Nanobody mutations against a PID domain-containing protein

The target is a PID domain-containing protein from Rhabditida: MWLIYLQYVGSMEIPRPGTRIEIVAAMRRVRYEFKARGIKKRPVDITVSVDGVKVVLQRKKQKQKGLSWDESKLLVMFHPIYRIFYVSHDSQDLQIFSYIARDGASNTFKCNVFKCSKKVR

The starting nanobody, numbered sequentially along its chain: EVQLVESGGGLVQPGGSLTLSCAASGFTVSSYTMAWYRQAPGKKRELVAAINSDGDLLYMDSVKGRFTISRDNAKNSVYLQMNSLRAEDTAVYYCARFEIGLQTKTSWGQGTLVTVSS

All structures and binding changes here come from computer prediction, not from laboratory measurement.

1. A50M lengthens the binder's Ala50, a CDR2 residue resting against target Phe78. Which bin does it belong in: stronger binder, weaker binder, or no change? Prediction: a much weaker binder. No reliable binding arrangement emerges, perhaps because methionine needs more room than this spot offers. The starting design remains the parent sequence.

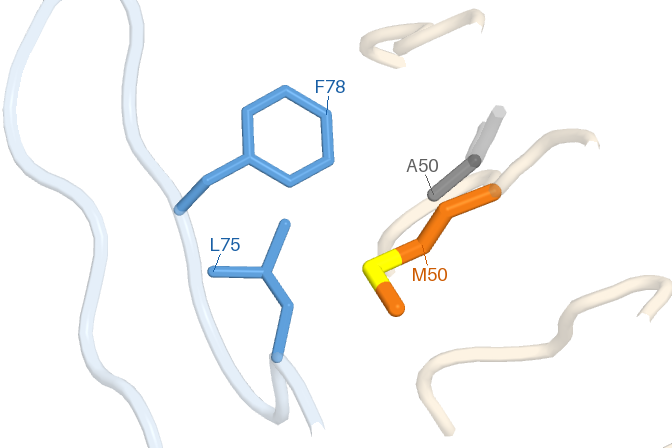
A50M beside target Leu75 and Phe78, with the old side chain gray, the new one orange and target residues blue. These views use one predicted model apiece and draw its polar contacts as dashes; the text counts only contacts that most of the models share.

2. L58D and I100V alter binder Leu58 in CDR2, which contacts target Lys54, Leu75 and Phe78, and binder Ile100 in CDR3, which contacts target Tyr8 and Val76. Does this variant improve binding? Prediction: no, a large regression. The complex becomes uncertain. A charge beside hydrophobic side chains could be costly, as could shortening Ile100.

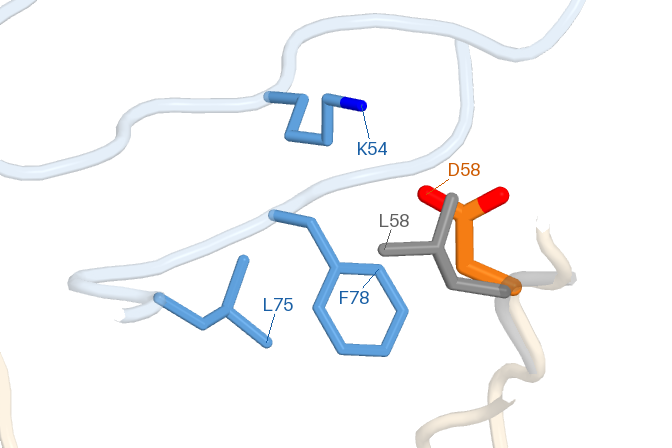
L58D overlaid on the parent's pose, near target Lys54, Leu75 and Phe78.

3. A50V and T104Q enlarge binder Ala50, against target Phe78, and CDR3's Thr104, against target Leu57. Should we expect binding to stay intact or change? Prediction: change, much for the worse. The nanobody cannot be placed reliably. Crowding at position 50 is again plausible, though glutamine may contribute.

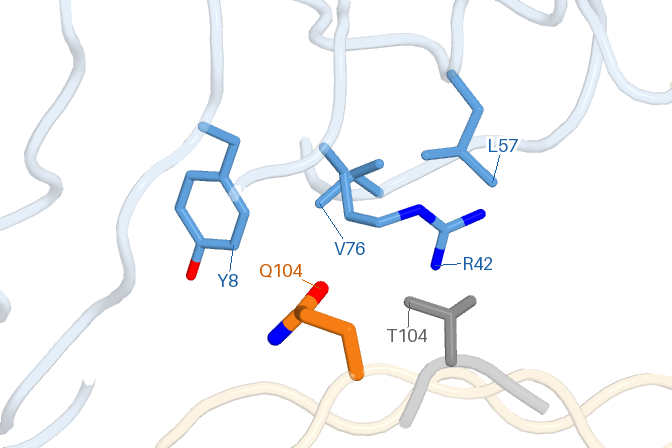
T104Q among target Tyr8, Arg42, Leu57 and Val76.

4. F98S and L102Y replace the binder's CDR3 residues Phe98, against target Leu74, and Leu102, against target Ile39. Is this a stronger binder, a weaker one, or no different? Prediction: a stronger binder, and the new parent sequence. Ser98 only grazes target Leu75 and Val76, and Tyr102 grazes target Arg42. However, binder Thr33, Tyr37 and Leu47 gain packing against target Phe78, Leu74 and Leu75, respectively. Removing the bulky ring may let the surrounding surface settle closer.

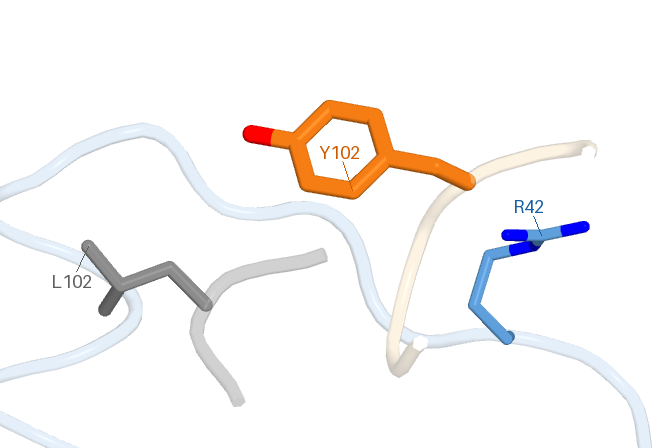
L102Y near target Arg42, with the old binder overlaid on the new pose.

5. N52G and T104S shrink two binder residues. Asn52 in CDR2 lies against target Phe78 and hydrogen-bonds to its backbone, while Thr104 now has no steady partner. Is this an improvement? Prediction: no, a large regression. The binding arrangement is uncertain, plausibly because glycine cannot supply asparagine's side-chain interactions.

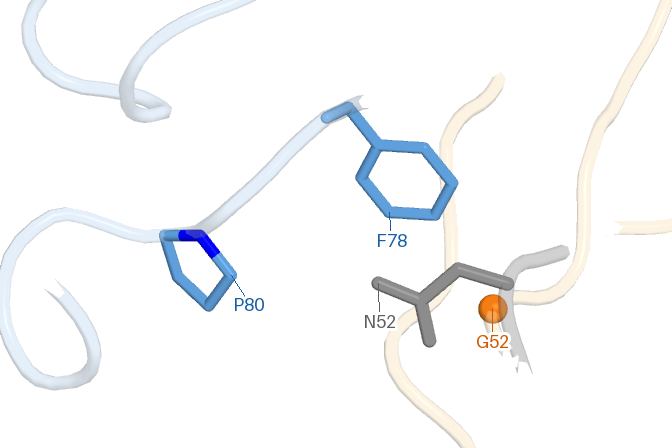
N52G beside target Phe78 and Pro80.

6. L57K, S98F and T104G change lightly engaged binder residues: Leu57 brushes target Phe78, Ser98 brushes target Leu75 and Val76, and Thr104 lacks lasting contacts. Should binding hold or change? Prediction: change, much for the worse. Phe98 regains target Leu74, but the nanobody shifts and its Thr33 loses target Phe78. Lys57 and Gly104 add no contacts. This fits a preference for a small residue at 98, without isolating it.

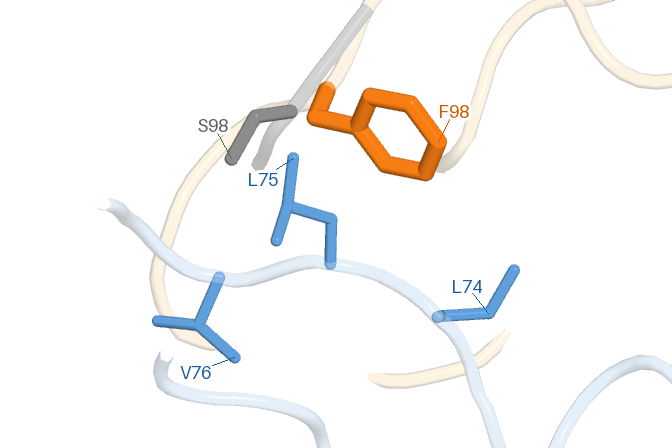
S98F beside target Leu74, Leu75 and Val76.

7. D56M, S98M and Y102Q come together. Binder Asp56 in CDR2 forms a salt bridge with target Arg83, hydrogen-bonds to target Tyr82 and contacts target Phe78 and Pro80; binder Ser98 and Tyr102 make only glancing contacts. Stronger, weaker, or no change? Prediction: a much weaker binder. No dependable complex forms. Losing aspartate's polar interactions is a likely cause, though the other mutations may matter.

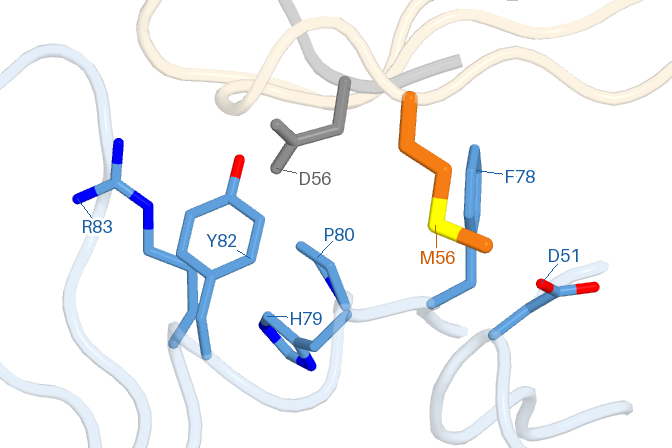
D56M near target Phe78, Pro80, Tyr82 and Arg83.

8. Q103D and T104G alter the binder's CDR3, where Gln103 skims target Arg42 and Thr104 has no consistent contact. Does binding improve? Prediction: no, it is neither better nor worse. Both new residues merely skim target Arg42, so the added negative charge apparently finds no firm partner. The parent sequence stays.

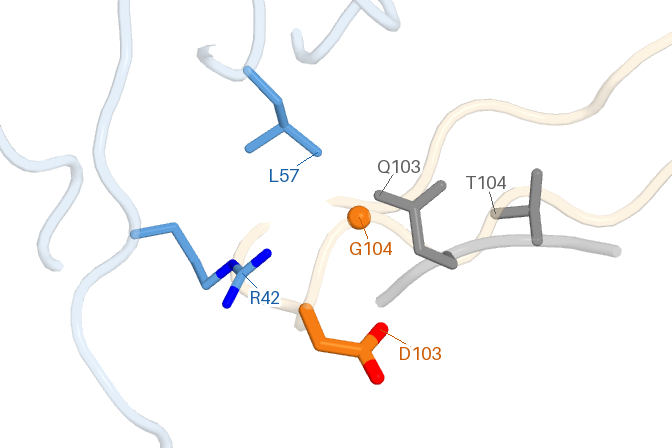
Q103D and T104G near target Arg42 and Leu57, with the old binder overlaid on the new pose.

9. A50F enlarges binder Ala50 beside target Phe78. D54R reverses the charge of CDR2's Asp54, which touches target Arg83 and the like-charged Asp103 and hydrogen-bonds to target Gly104's backbone. Will binding stay intact or change? Prediction: change, much for the worse. The nanobody has no convincing placement. Crowding at 50 or repulsion from target Arg83 could outweigh any attraction to target Asp103.

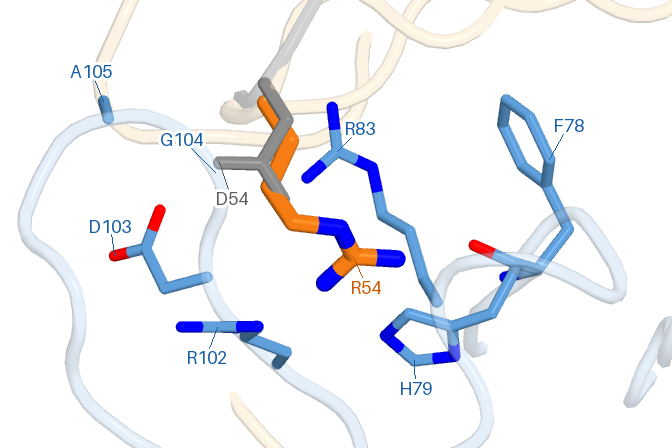
D54R overlaid on the parent's pose, near target Arg83, Asp103 and Gly104.

10. L58F puts a ring where binder Leu58 meets target Lys54, Leu75 and Phe78. Which bin fits: stronger, weaker, or no change? Prediction: a weaker binder. Phe58 keeps two partners but loses target Leu75, while binder Tyr102 gains target Phe34. Shape therefore seems to matter here alongside hydrophobicity.

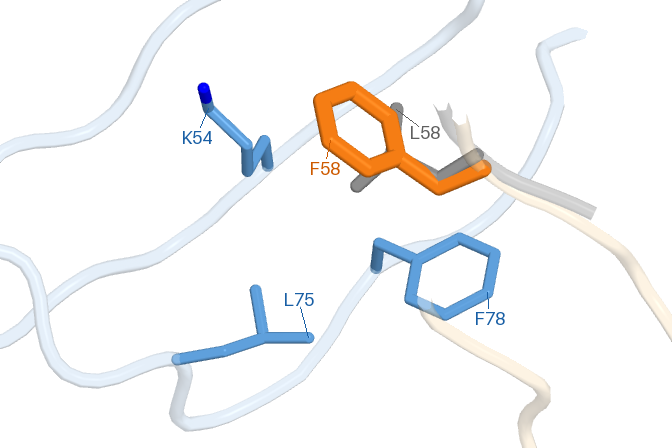
L58F among target Lys54, Leu75 and Phe78.

11. T33W and D56I replace binder Thr33, a CDR1 residue against target Phe78, and binder Asp56, the polar partner of target Tyr82 and Arg83. Is this variant an improvement? Prediction: no, a large regression. The complex is unresolved. Isoleucine cannot form the salt bridge, and tryptophan may be too bulky.

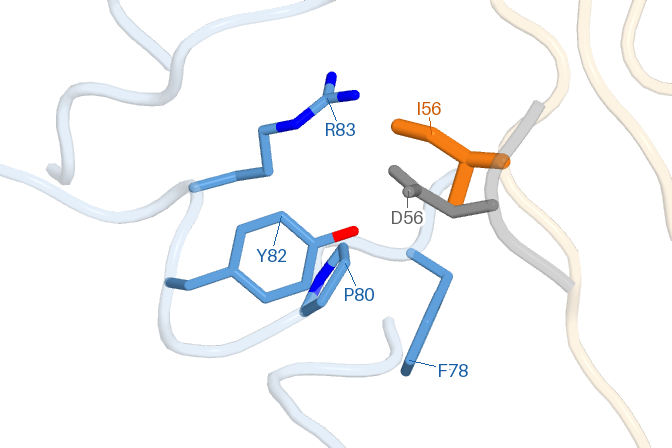
D56I beside target Phe78, Pro80, Tyr82 and Arg83.

12. D54E and D56F change the binder aspartates that hydrogen-bond to target Gly104 and Tyr82, respectively, and both touch target Arg83. Should binding hold or change? Prediction: change, much for the worse. No trustworthy arrangement appears. Keeping an acid at 54 apparently cannot compensate for losing the one at 56.

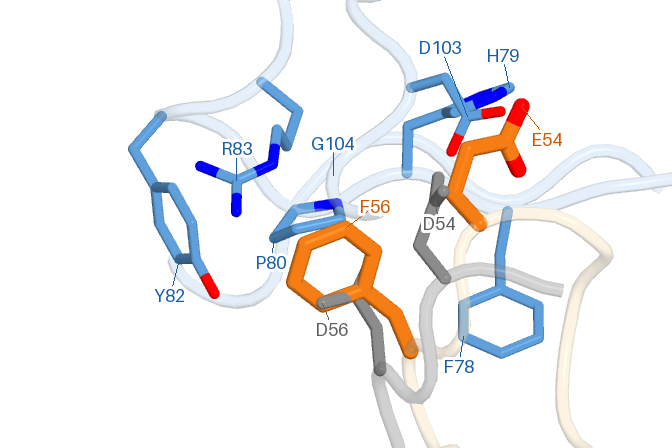
D54E and D56F near target Tyr82, Arg83, Asp103 and Gly104.

13. D54H alone removes binder Asp54's negative charge from beside target Arg83, Asp103 and Gly104. Stronger, weaker, or no change? Prediction: a weaker binder. His54 hydrogen-bonds to target Asp103 and, through its own backbone, to target Arg83. The nanobody shifts and the hydrogen bond to target Gly104 disappears, which may cost more than the new bonds return.

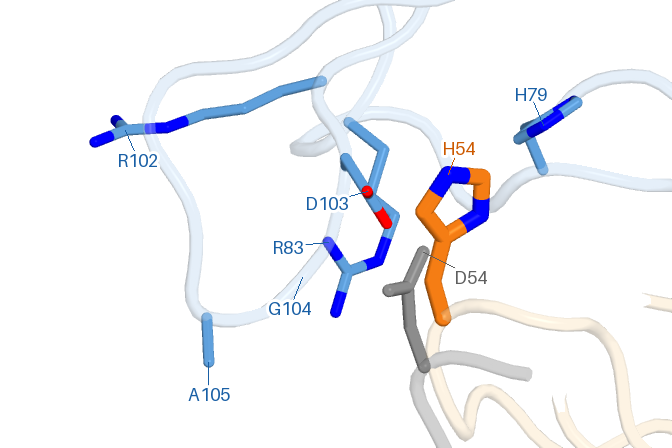
D54H near target Arg83, Asp103 and Gly104.

14. T33L, I51T and T104W span all three binder CDRs. Thr33 rests on target Phe78, Ile51 only grazes it, and Thr104 has no steady partner. Does binding improve? Prediction: yes, and this becomes the parent sequence. Leu33 contacts target Leu75 and Phe78, Trp104 reaches target Arg42 and Leu57, and Thr51 stays peripheral. As the nanobody shifts, its Lys44 forms a salt bridge with target Asp70, its Tyr102 meets target Arg37, and its Ala50 eases off target Phe78. Broader packing may explain the gain.

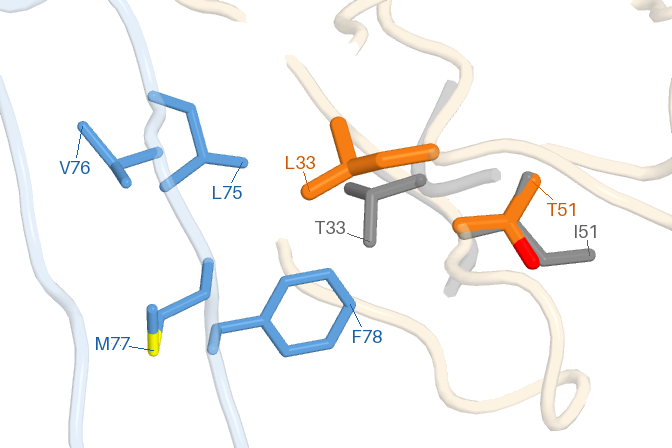
T33L and I51T with target Leu75, Val76, Met77 and Phe78.

15. L33T and A50K alter binder Leu33, seated against target Leu75 and Phe78, and binder Ala50, which now only brushes them. Should we expect binding to stay intact or change? Prediction: change, much for the worse. Placement becomes unreliable, possibly because a long, charged lysine intrudes on a hydrophobic patch just as leucine's packing is withdrawn.

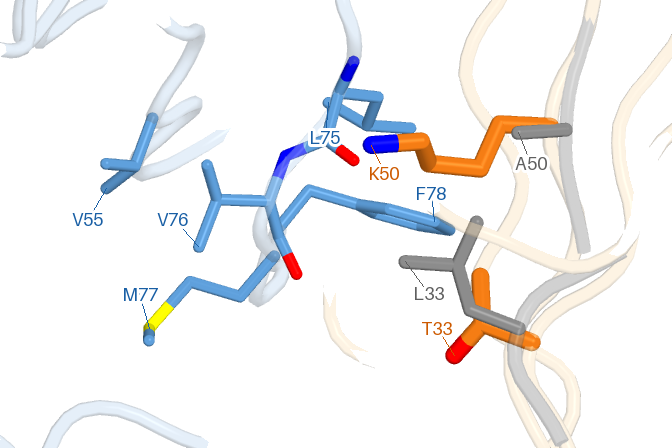
L33T and A50K overlaid on the parent's pose, near target Leu75 and Phe78.

16. L33R and G101A replace binder Leu33, against target Leu75 and Phe78, and CDR3's Gly101, which skims target Phe34 and Ile39. Which bin: stronger, weaker, or no change? Prediction: a much weaker binder. Arg33 instead contacts target Val76 and Met77, hydrogen-bonding to the former's backbone, while Ala101 skims target Phe34. Binder Ala50 regains target Phe78, but the salt bridge to target Asp70 disappears. Arginine probably suits this hydrophobic stretch poorly, though alanine could also strain CDR3.

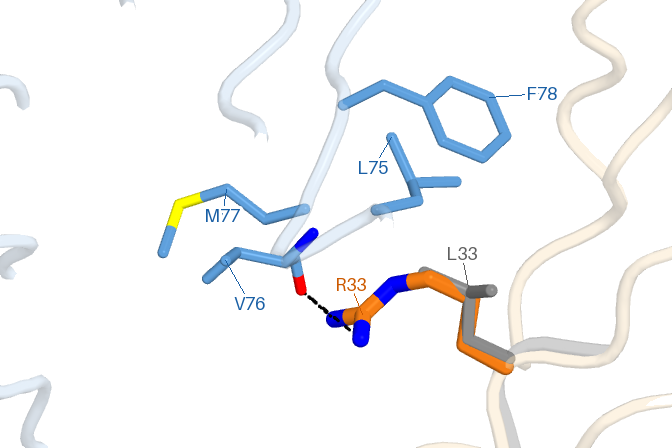
L33R beside target Leu75, Val76, Met77 and Phe78.

17. N52T and L58I change binder Asn52, hydrogen-bonded to target Phe78's backbone, and binder Leu58, against target Lys54, Leu75 and Phe78. Is this an improvement? Prediction: no, a large regression. Both new residues still touch target Phe78, but Thr52 lacks the hydrogen bond and Ile58 loses target Lys54. Binder Leu33 also slips off target Phe78. Even similar side chains seem unable to reproduce this geometry.

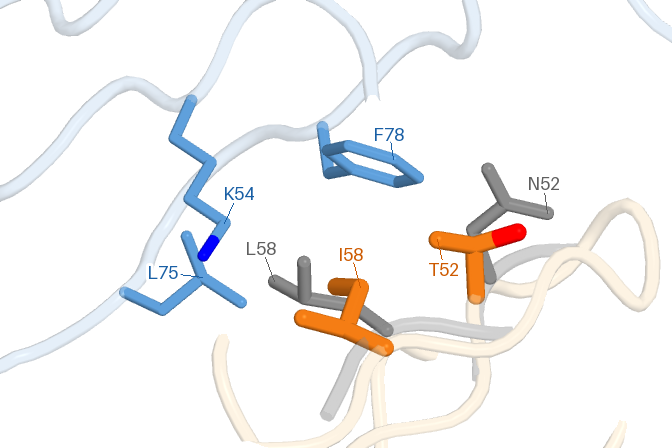
N52T and L58I near target Lys54, Leu75 and Phe78.

18. W104T restores threonine where binder Trp104 lies against target Arg42 and Leu57. Should binding hold or change? Prediction: change, for the better, and the mutation is kept. Thr104 retains both contacts and adds a hydrogen bond to target Arg42, while binder Leu33 gains target Val76. The smaller polar residue seems to fit better, suggesting that round 14's gain comes from T33L, I51T or both.

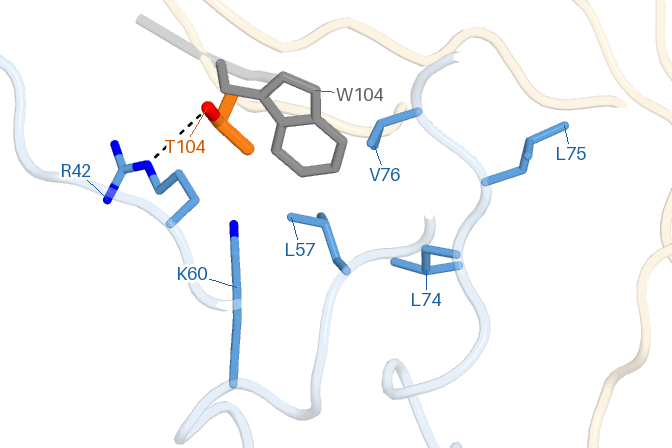
W104T near target Arg42 and Leu57.

The best-ranked design carries T33L, I51T, F98S and L102Y. It has a confidently modelled interface and is predicted to bind far better than the start: EVQLVESGGGLVQPGGSLTLSCAASGFTVSSYLMAWYRQAPGKKRELVAATNSDGDLLYMDSVKGRFTISRDNAKNSVYLQMNSLRAEDTAVYYCARSEIGYQTKTSWGQGTLVTVSS

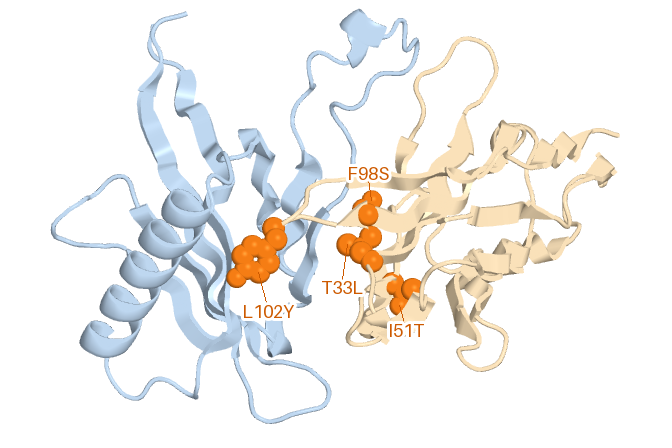
The final complex, with the target pale blue, the binder pale orange and side chains that differ from the start as orange spheres.

The predictions favor a binder that covers the target's hydrophobic stretch from Leu74 to Phe78. Leucines at binder positions 33 and 58 serve well, supported by framework Tyr37, Leu47 and Trp108. Binder Asn52 and a small Ser98 add hydrogen bonds to that stretch's backbone.

Around this core, they favor binder Asp56 facing target Tyr82 and Arg83, Asp54 bonding to target Gly104, and Thr104 bonding to target Arg42. Binder Ile100 and Tyr102 extend the packing, while Lys44 and Lys64 form salt bridges with target Asp70 and Asp51. Single mutations support the choices at 54, 58 and 104; the others rest on combined mutations or modelled contacts alone.

In the binder, the predictions argue against enlarging Ala50, making position 56 hydrophobic, placing charge at 33 or 58, putting bulk at 98, or giving up Asn52's hydrogen bond.